User: A phenylalanine on one of the target's loops stands out at this site, with a binder loop and helix gathered around it and a patch of glutamates nearby. The target is a NUDIX hydrolase domain-like protein from Sordariaceae.

Target sequence: MALHHFGVPLETYLMTNPTIKGVIVSAVVLHQGRILLIQRAATDGFPNLWETPGGGVDLGDETLSHALARELLEETGLVLKHVIGLLDQPEFEGASGEGRYRKLTFLVFVEDEDGLQSHPQVVLNPIEHQDFMWASEDDLRIGFCGEREIKLAYPRQRETLFAAFRAGTKTPGRMHGDNGTHKAT

Starting 65-residue minibinder: MANLSPEDRELVYFARKAARKNRTEPQPEPFTPAVRRRLREGQFRTLARRFGPERARQAVEEAWR

Backbone model:
Amino acid sequence: MALHHFGVPLETYLMTNPTIKGVIVSAVVLHQGRILLIQRAATDGFPNLWETPGGGVDLGDETLSHALARELLEETGLVLKHVIGLLDQPEFEGASGEGRYRKLTFLVFVEDEDGLQSHPQVVLNPIEHQDFMWASEDDLRIGFCGEREIKLAYPRQRETLFAAFRAGTKTPGRMHGDNGTHKAT
Amino acid sequence: MANLSPEDRELVYFARKAARKNRTEPQPEPFTPAVRRRLREGQFRTLARRFGPERARQAVEEAWR
């Protein structure tokens, strides 16, 4: 399995990656040709910026994959179904100078309730985030989803999000589920 | 922390998570003492609106300790 390297505890991951001190995980949720962005609070020090769900891996997380699922659930209420692939893994010095971090950004699918709804229900934690959007590739290219401007918290993330759309088109149906066979039930 | 209510422990948990994210992930500006204060004050404003200033002060102190 291509993703088995992330089915390990943080301690194990750091032992095999000795140049880094910590890991941040992030989820690009792809659903029906759109990706989920969540917006930092209006009262934040850098207000109104858009980002993907994610956060730091804790020593208490059973594995990096469990940390990904936990962060996604805590920030959006969405339940991780499948990790499809790794989109990006930049390294950087932690902002406060504690050492190097690696941010692992994954393309994922989430559990959803079928029927007439377009997208699964998002329930934000208002401590950090004020709004969400399901953005298309064209929305991202234009820089607007409707009248809402898409200003990203991380400029690098723009290319990562386009990579998510490219990965989605390479395996249509598989990335979004099997539209033909599931409808037989 | 040990003598906090379940609700206050949850508040501190999420405040710490957000603060750690701010201290570790890149910010739109370099992470100077002024940016650190700006982020801490922003967190206080967010929490105070929802939970009142005393609970917000306590959670922010724990989160940025």

How is each step judged?

Advisor: Against the parent sequence, meaning the best design so far. Every structure and binding outcome here is computed, and none comes from measurement.

User: Binder Y13, in the first helix, hydrogen-bonds to target R70 and E74, while L47, in the second, rests on target I127. What would you expect Y13F+L47D to do to binding, if anything?

Advisor: Probably weaken it greatly. No reliable bound arrangement is predicted. Removing the tyrosine hydroxyl and putting a charge beside an isoleucine could each be costly.

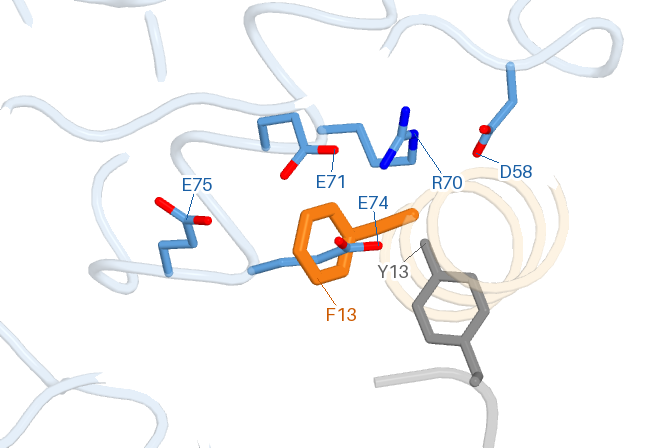
Y13F overlaid on the parent's pose near target R70 and E74, with the old side chain gray, the new one orange and target residues blue. Throughout, dashed lines are the polar contacts of just the one model drawn; some don't hold up in repeat predictions, and the text doesn't count them.

User: In the binder's first helix, F14 touches target E74, N125 and I127, and T24 meets target Y101 and the A95 backbone. Does F14R+T24I undermine what the parent sequence does well?

Advisor: No, it is predicted to build on it, and both substitutions carry forward. Binder R14 forms a salt bridge with target E74, binder I24 adds contact with the target's own I24, and binder R23 now pairs with target E98. Better charge matching and nonpolar packing may outweigh binder K17's lost bridges to target E75 and E128.

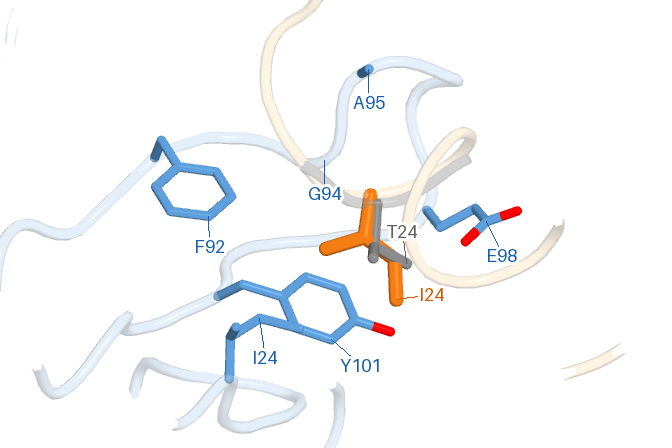
T24I among target I24, A95, E98 and Y101.

User: Binder loop residue E29 leans on target F46. Binder T46, in the second helix, hydrogen-bonds to target T43 and touches I127. Explain what E29Y+T46S does to binding.

Advisor: It severely impairs predicted binding. The tyrosine still touches target F46, and the serine keeps the hydrogen bond but leaves target I127. Binder R38 also stops resting on target G45 and F46, so thinner packing may be responsible.

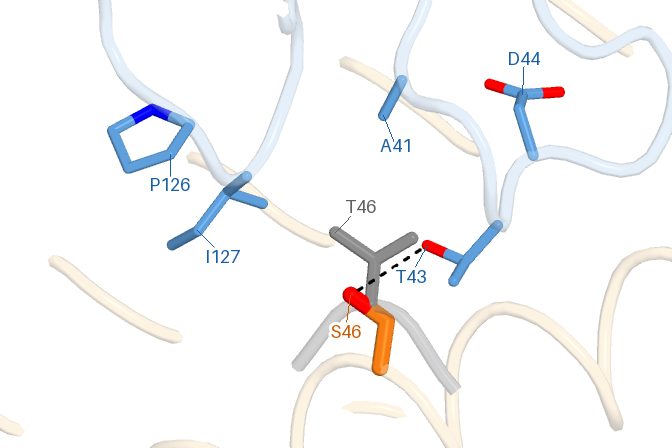
T46S beside target T43, P126 and I127.

User: Binder Y13 hydrogen-bonds to target E74, and second-helix R38 bonds to the target's G45 backbone and touches its F46. If the binder carried Y13G+R38V, would binding get stronger?

Advisor: No, it is expected to weaken sharply, with no dependable placement on the target. Both substitutions remove hydrogen-bonding side chains, and glycine may also loosen the helix.

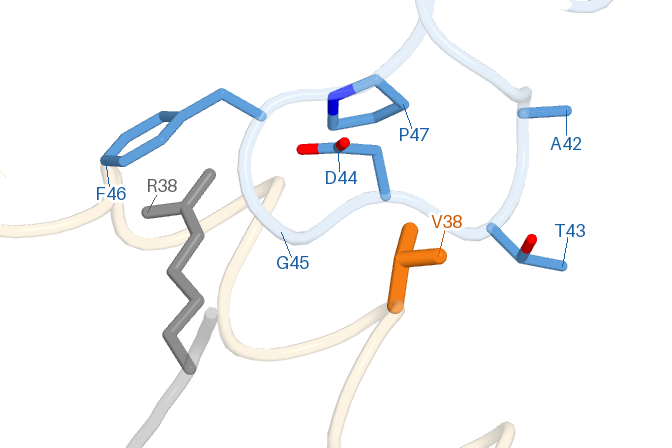
R38V overlaid on the parent's pose near target G45 and F46.

User: Ending the first helix, binder R23 pairs with target E98 and bonds through its backbone to target A95 and S96. Binder I24 meets target I24, A95 and Y101. Is R23K+I24Y likely to strengthen binding?

Advisor: No, it probably weakens it a great deal. The lysine keeps only the bond to target A95, and the tyrosine touches only target Y101. Lysine's shorter reach or the ring's bulk could spoil the fit.

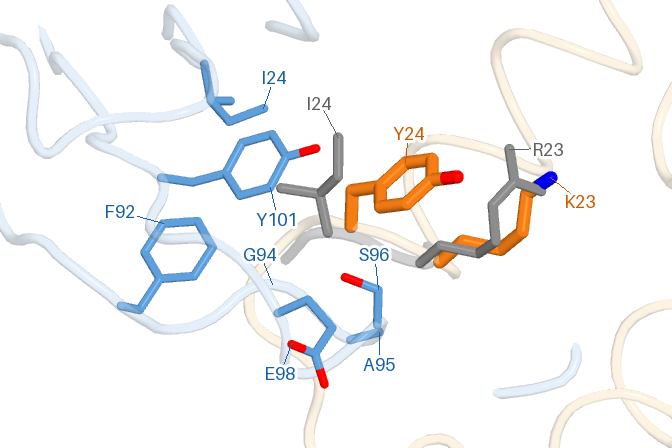
R23K+I24Y near target I24, A95, S96, E98 and Y101.

User: Binder loop residue F31 lies against target A95 and S96, and binder T46 contacts target T43 and I127. What would you expect from F31Y+T46F?

Advisor: Probably stronger binding, so this becomes the parent sequence. Binder Y31 touches target F46 and A95, while the binder's new F46 covers target P126 and I127, a nonpolar surface that plausibly suits a ring. Binder K17 also regains its bridges to target E75 and E128. Neither substitution can be credited alone.

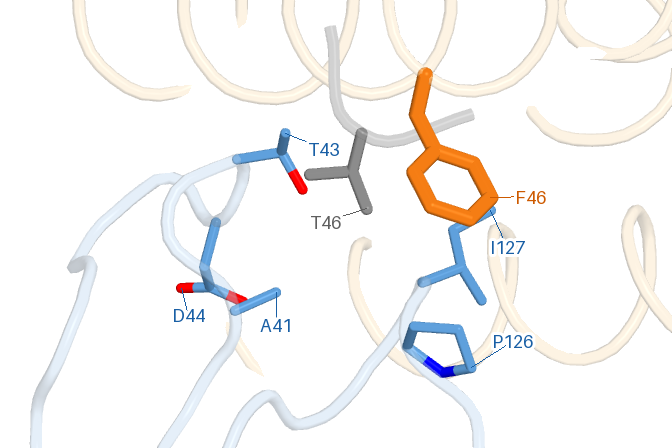
T46F beside target T43, P126 and I127.

User: In the binder loop, P28 sits against target L49 and A153, and E29 grazes target F46. Does P28V+E29W undermine the parent sequence?

Advisor: Yes, the prediction is worse. The valine touches target F46 instead, and the tryptophan bonds to the target's E93 backbone. Binder Y13 and N22 lose hydrogen bonds to target R70 and G45, respectively. Perhaps proline holds the loop in a shape that seats the rest.

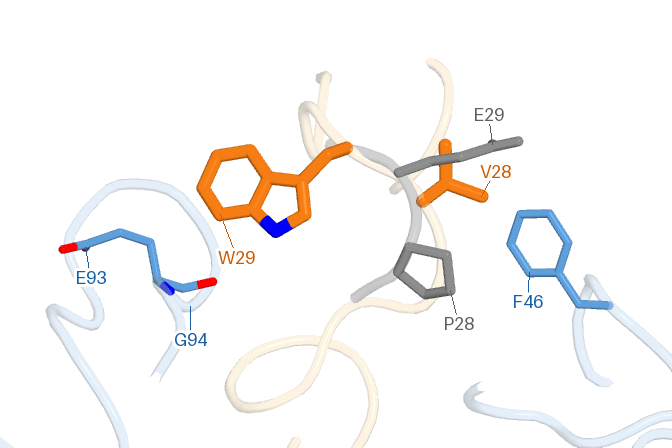
P28V+E29W near target F46, E93 and G94, with the old binder overlaid on the new pose.

User: Binder A15, in the first helix, only brushes target I127, and V35, in the second, touches target G45 and F46. Explain what A15M+V35S does.

Advisor: It enhances predicted binding, and both substitutions join the parent sequence. The methionine still hardly reaches target I127, and the serine keeps only target F46. These contacts do not explain the gain.

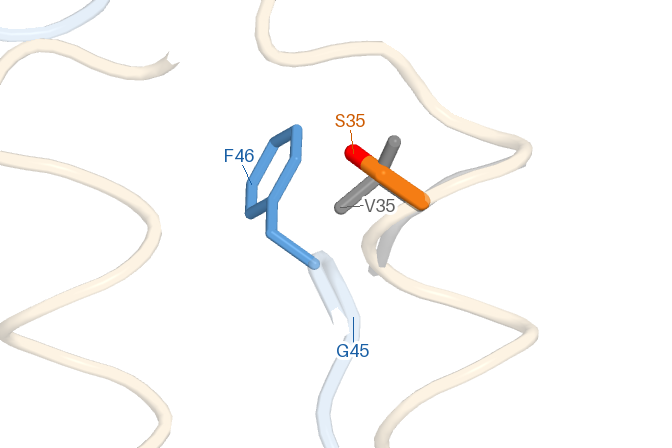
V35S beside target G45 and F46.

User: Binder loop residue E25 touches target I24 and pairs with target K103. Binder Q27 hydrogen-bonds to target R40 and rests on target F46. With E25M+Q27L, would binding get stronger?

Advisor: No, modelled binding stays about the same, and the parent sequence stands. The methionine touches target I24, G55 and Y154, and the leucine meets target F46 and Y154. Added packing may offset the lost polar bonds.

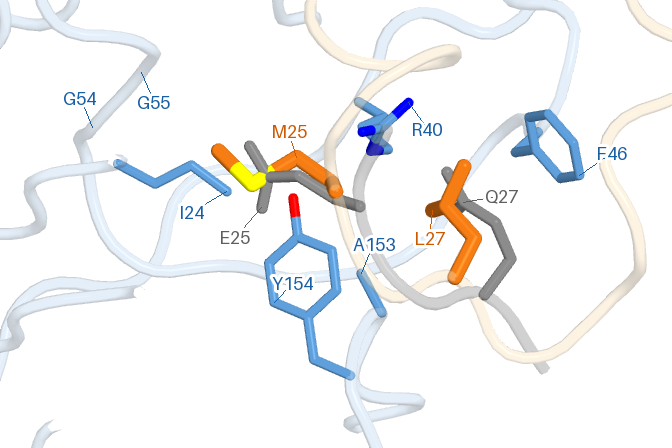
E25M+Q27L among target I24, R40, F46 and Y154.

User: Binder R23 holds target E98 and the A95 backbone, while binder Q27 contacts target R40 and F46. Is R23H+Q27M likely to strengthen binding?

Advisor: No, it probably weakens it substantially. The histidine keeps target A95 but loses E98, and the methionine lies against target R40, F46 and Y154 without a hydrogen bond. Since the previous step tolerates losing glutamine, the missing salt bridge is the likelier cause.

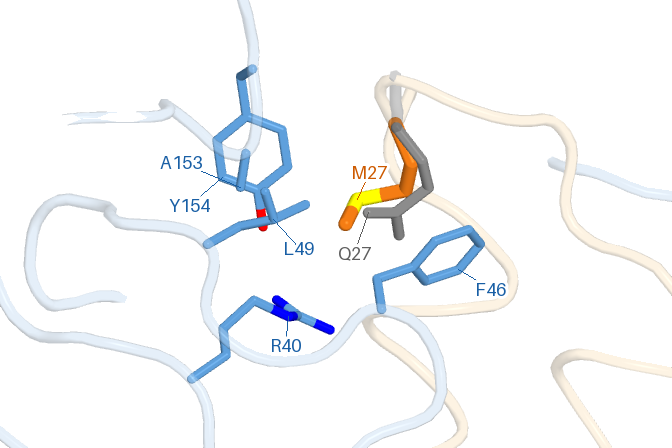
Q27M near target R40, F46 and Y154.

User: Binder loop residue P26 nestles against target F92 and Y154, and its neighbor Q27 meets target R40 and F46. What would you expect P26L+Q27I to do?

Advisor: Probably weaken binding drastically. The predicted complex is too uncertain to assign contacts. Losing proline's rigidity beside a newly branched side chain might distort the loop.

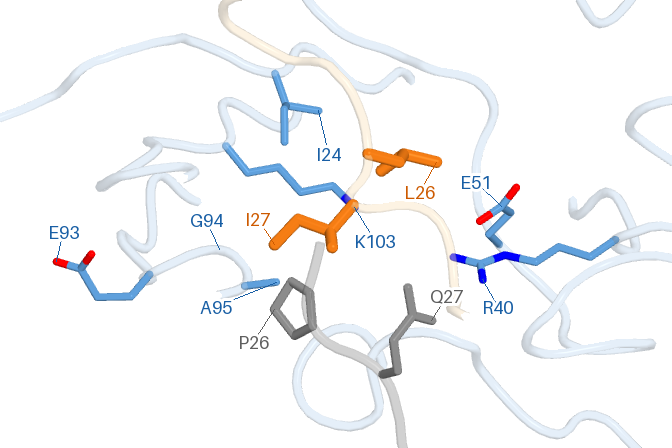
P26L+Q27I overlaid on the parent's pose near target I24, R40 and K103.

User: In the binder's first helix, K21 pairs with target E51, close to the like charge of target R40. Binder N22 hydrogen-bonds to target D44 and G45 and touches target F46. Does K21A+N22M undermine that arrangement?

Advisor: Yes, heavily, according to the prediction. The alanine makes no lasting contact, and the methionine merely rests on target G45 and F46. This region seems to need its polar partners.

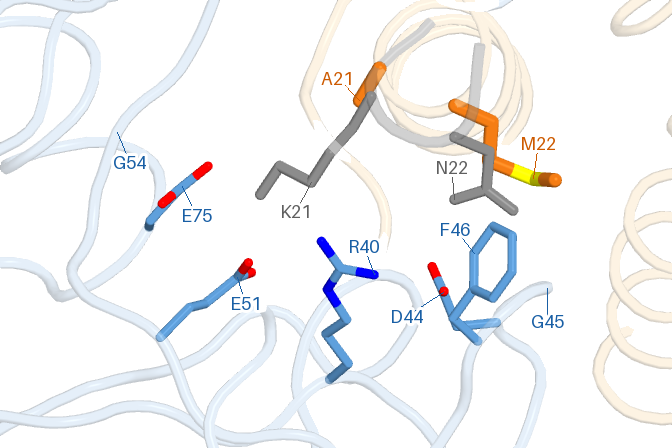
K21A+N22M among target R40, D44, G45, F46 and E51.

User: Binder R23 bridges to target E98, and L39, in the binder's second helix, touches target D44. Explain the effect of R23T+L39M.

Advisor: It impairs computed binding. The threonine makes backbone bonds to target A95 and S96, and the methionine touches target D44 and G45. As with lysine and histidine, the bridge to target E98 disappears, which suggests arginine matters, though no step changes it alone.

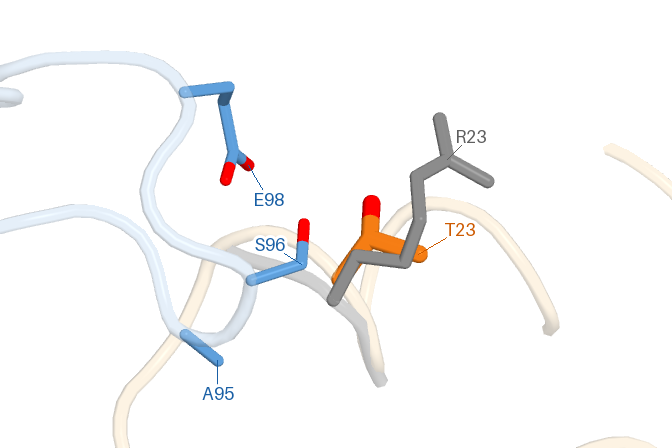
R23T beside target A95, S96 and E98.

User: Binder M15 skims target I127, and binder N22 bonds to target D44 and G45. If the binder carried M15L+N22H, would it bind more strongly?

Advisor: No, it is predicted to bind more weakly. The leucine remains peripheral, while the histidine touches target G45 and F46 without asparagine's hydrogen bonds. That echoes N22M and is the more plausible cause.

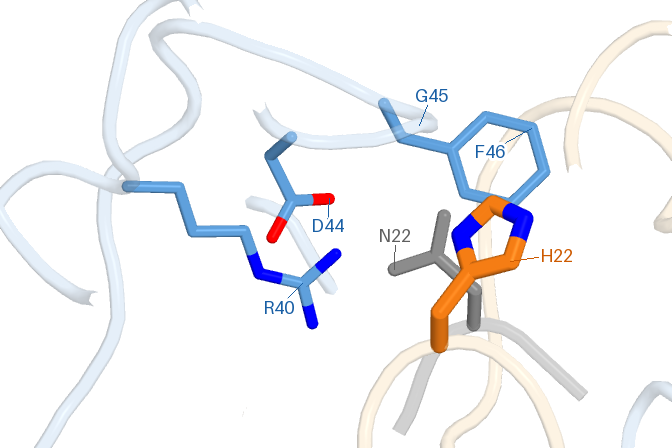
N22H near target R40, D44, G45 and F46.

User: Binder K21 contacts target R40 and E51, and binder I24 fits against target I24, E98 and Y101. Is K21R+I24L likely to strengthen binding?

Advisor: No, it is probably neutral, so the parent sequence stays. The arginine bridges to target E51, E75 and E128, still near target R40. The leucine gains a backbone bond to target A95 but leaves target I24. Gains and losses may cancel.

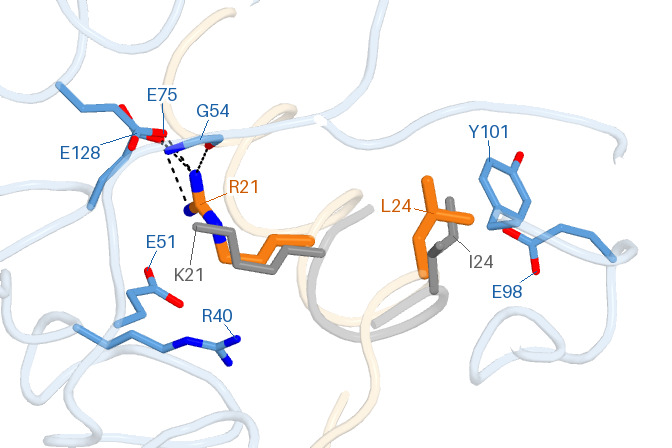
K21R+I24L among target R40, E51, E75, Y101 and E128.

User: Binder E25 meets target I24 and K103, and binder L39 rests on target D44. What would you expect E25L+L39K to do to binding?

Advisor: Probably weaken it greatly. The leucine keeps target I24 but loses the K103 bridge, while the lysine gains a bridge to target D44. E25M loses the same bridge in a neutral step, so that alone is an incomplete explanation. Leucine may lack methionine's compensating reach.

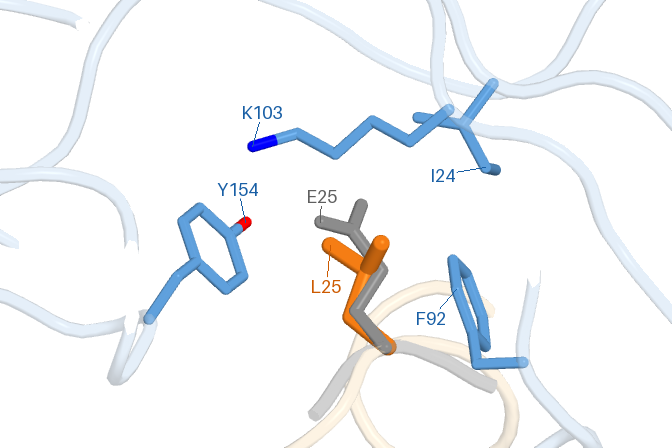
E25L near target I24, F92, K103 and Y154.

User: Binder R14 bonds to the target's E74 backbone, pairs with its E128 and touches its N125 and I127. Binder Q27 contacts target R40 and F46. Does R14Y+Q27P undermine the parent sequence?

Advisor: Yes, it is predicted to fare far worse, with no trustworthy bound structure. Tyrosine removes a positive charge from an acidic patch, and proline restricts the loop's backbone. Either could be responsible.

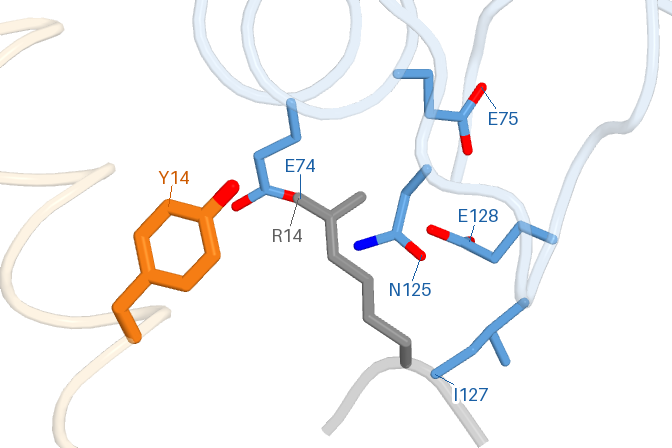
R14Y overlaid on the parent's pose near target E74, N125, I127 and E128.

User: Which design comes out best overall?

Advisor: The one carrying F14R+A15M+T24I+F31Y+V35S+T46F. Its predicted binding is far better than the starting design's, and its interface is modelled with confidence.

Final sequence: MANLSPEDRELVYRMRKAARKNRIEPQPEPYTPASRRRLREGQFRFLARRFGPERARQAVEEAWR

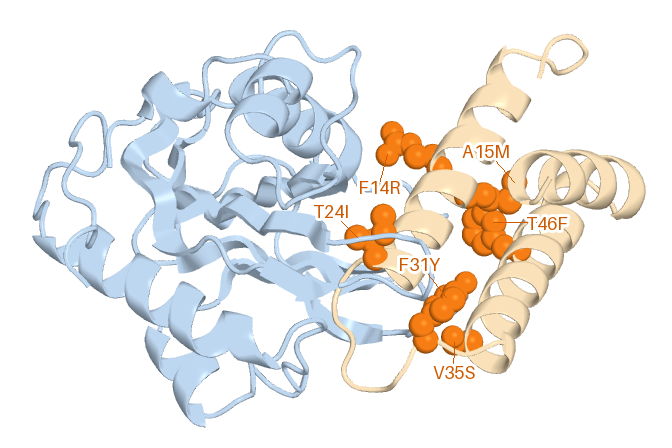
The whole final complex, with the target pale blue, the binder pale orange and side chains that differ from the start as orange spheres.

User: What does this target want from a binder?

Advisor: The predictions favor a positively charged first helix. Binder R14 and K17 face the acidic patch around target E74 and E128, lysine or arginine at 21 meets target E51, and R23 reaches target E98. They also favor hydrogen-bonding side chains at binder Y13, for target R70 and E74, and N22, for target D44 and G45.

Packing appears to supply much of the rest: isoleucine or leucine at binder 24 against target Y101, prolines at 26 and 28, tyrosine at 31 beside target F46, and phenylalanine at 46 over target P126 and I127. Binder positions 25 and 27 tolerate methionine and leucine together, but other changes there accompany large predicted losses.

The predictions argue against stripping the first helix's charges or hydrogen bonds, removing or adding loop prolines, or placing a bulky ring at binder 24 or an acid at 47. Because the substitutions come in pairs, each single-position preference remains an inference.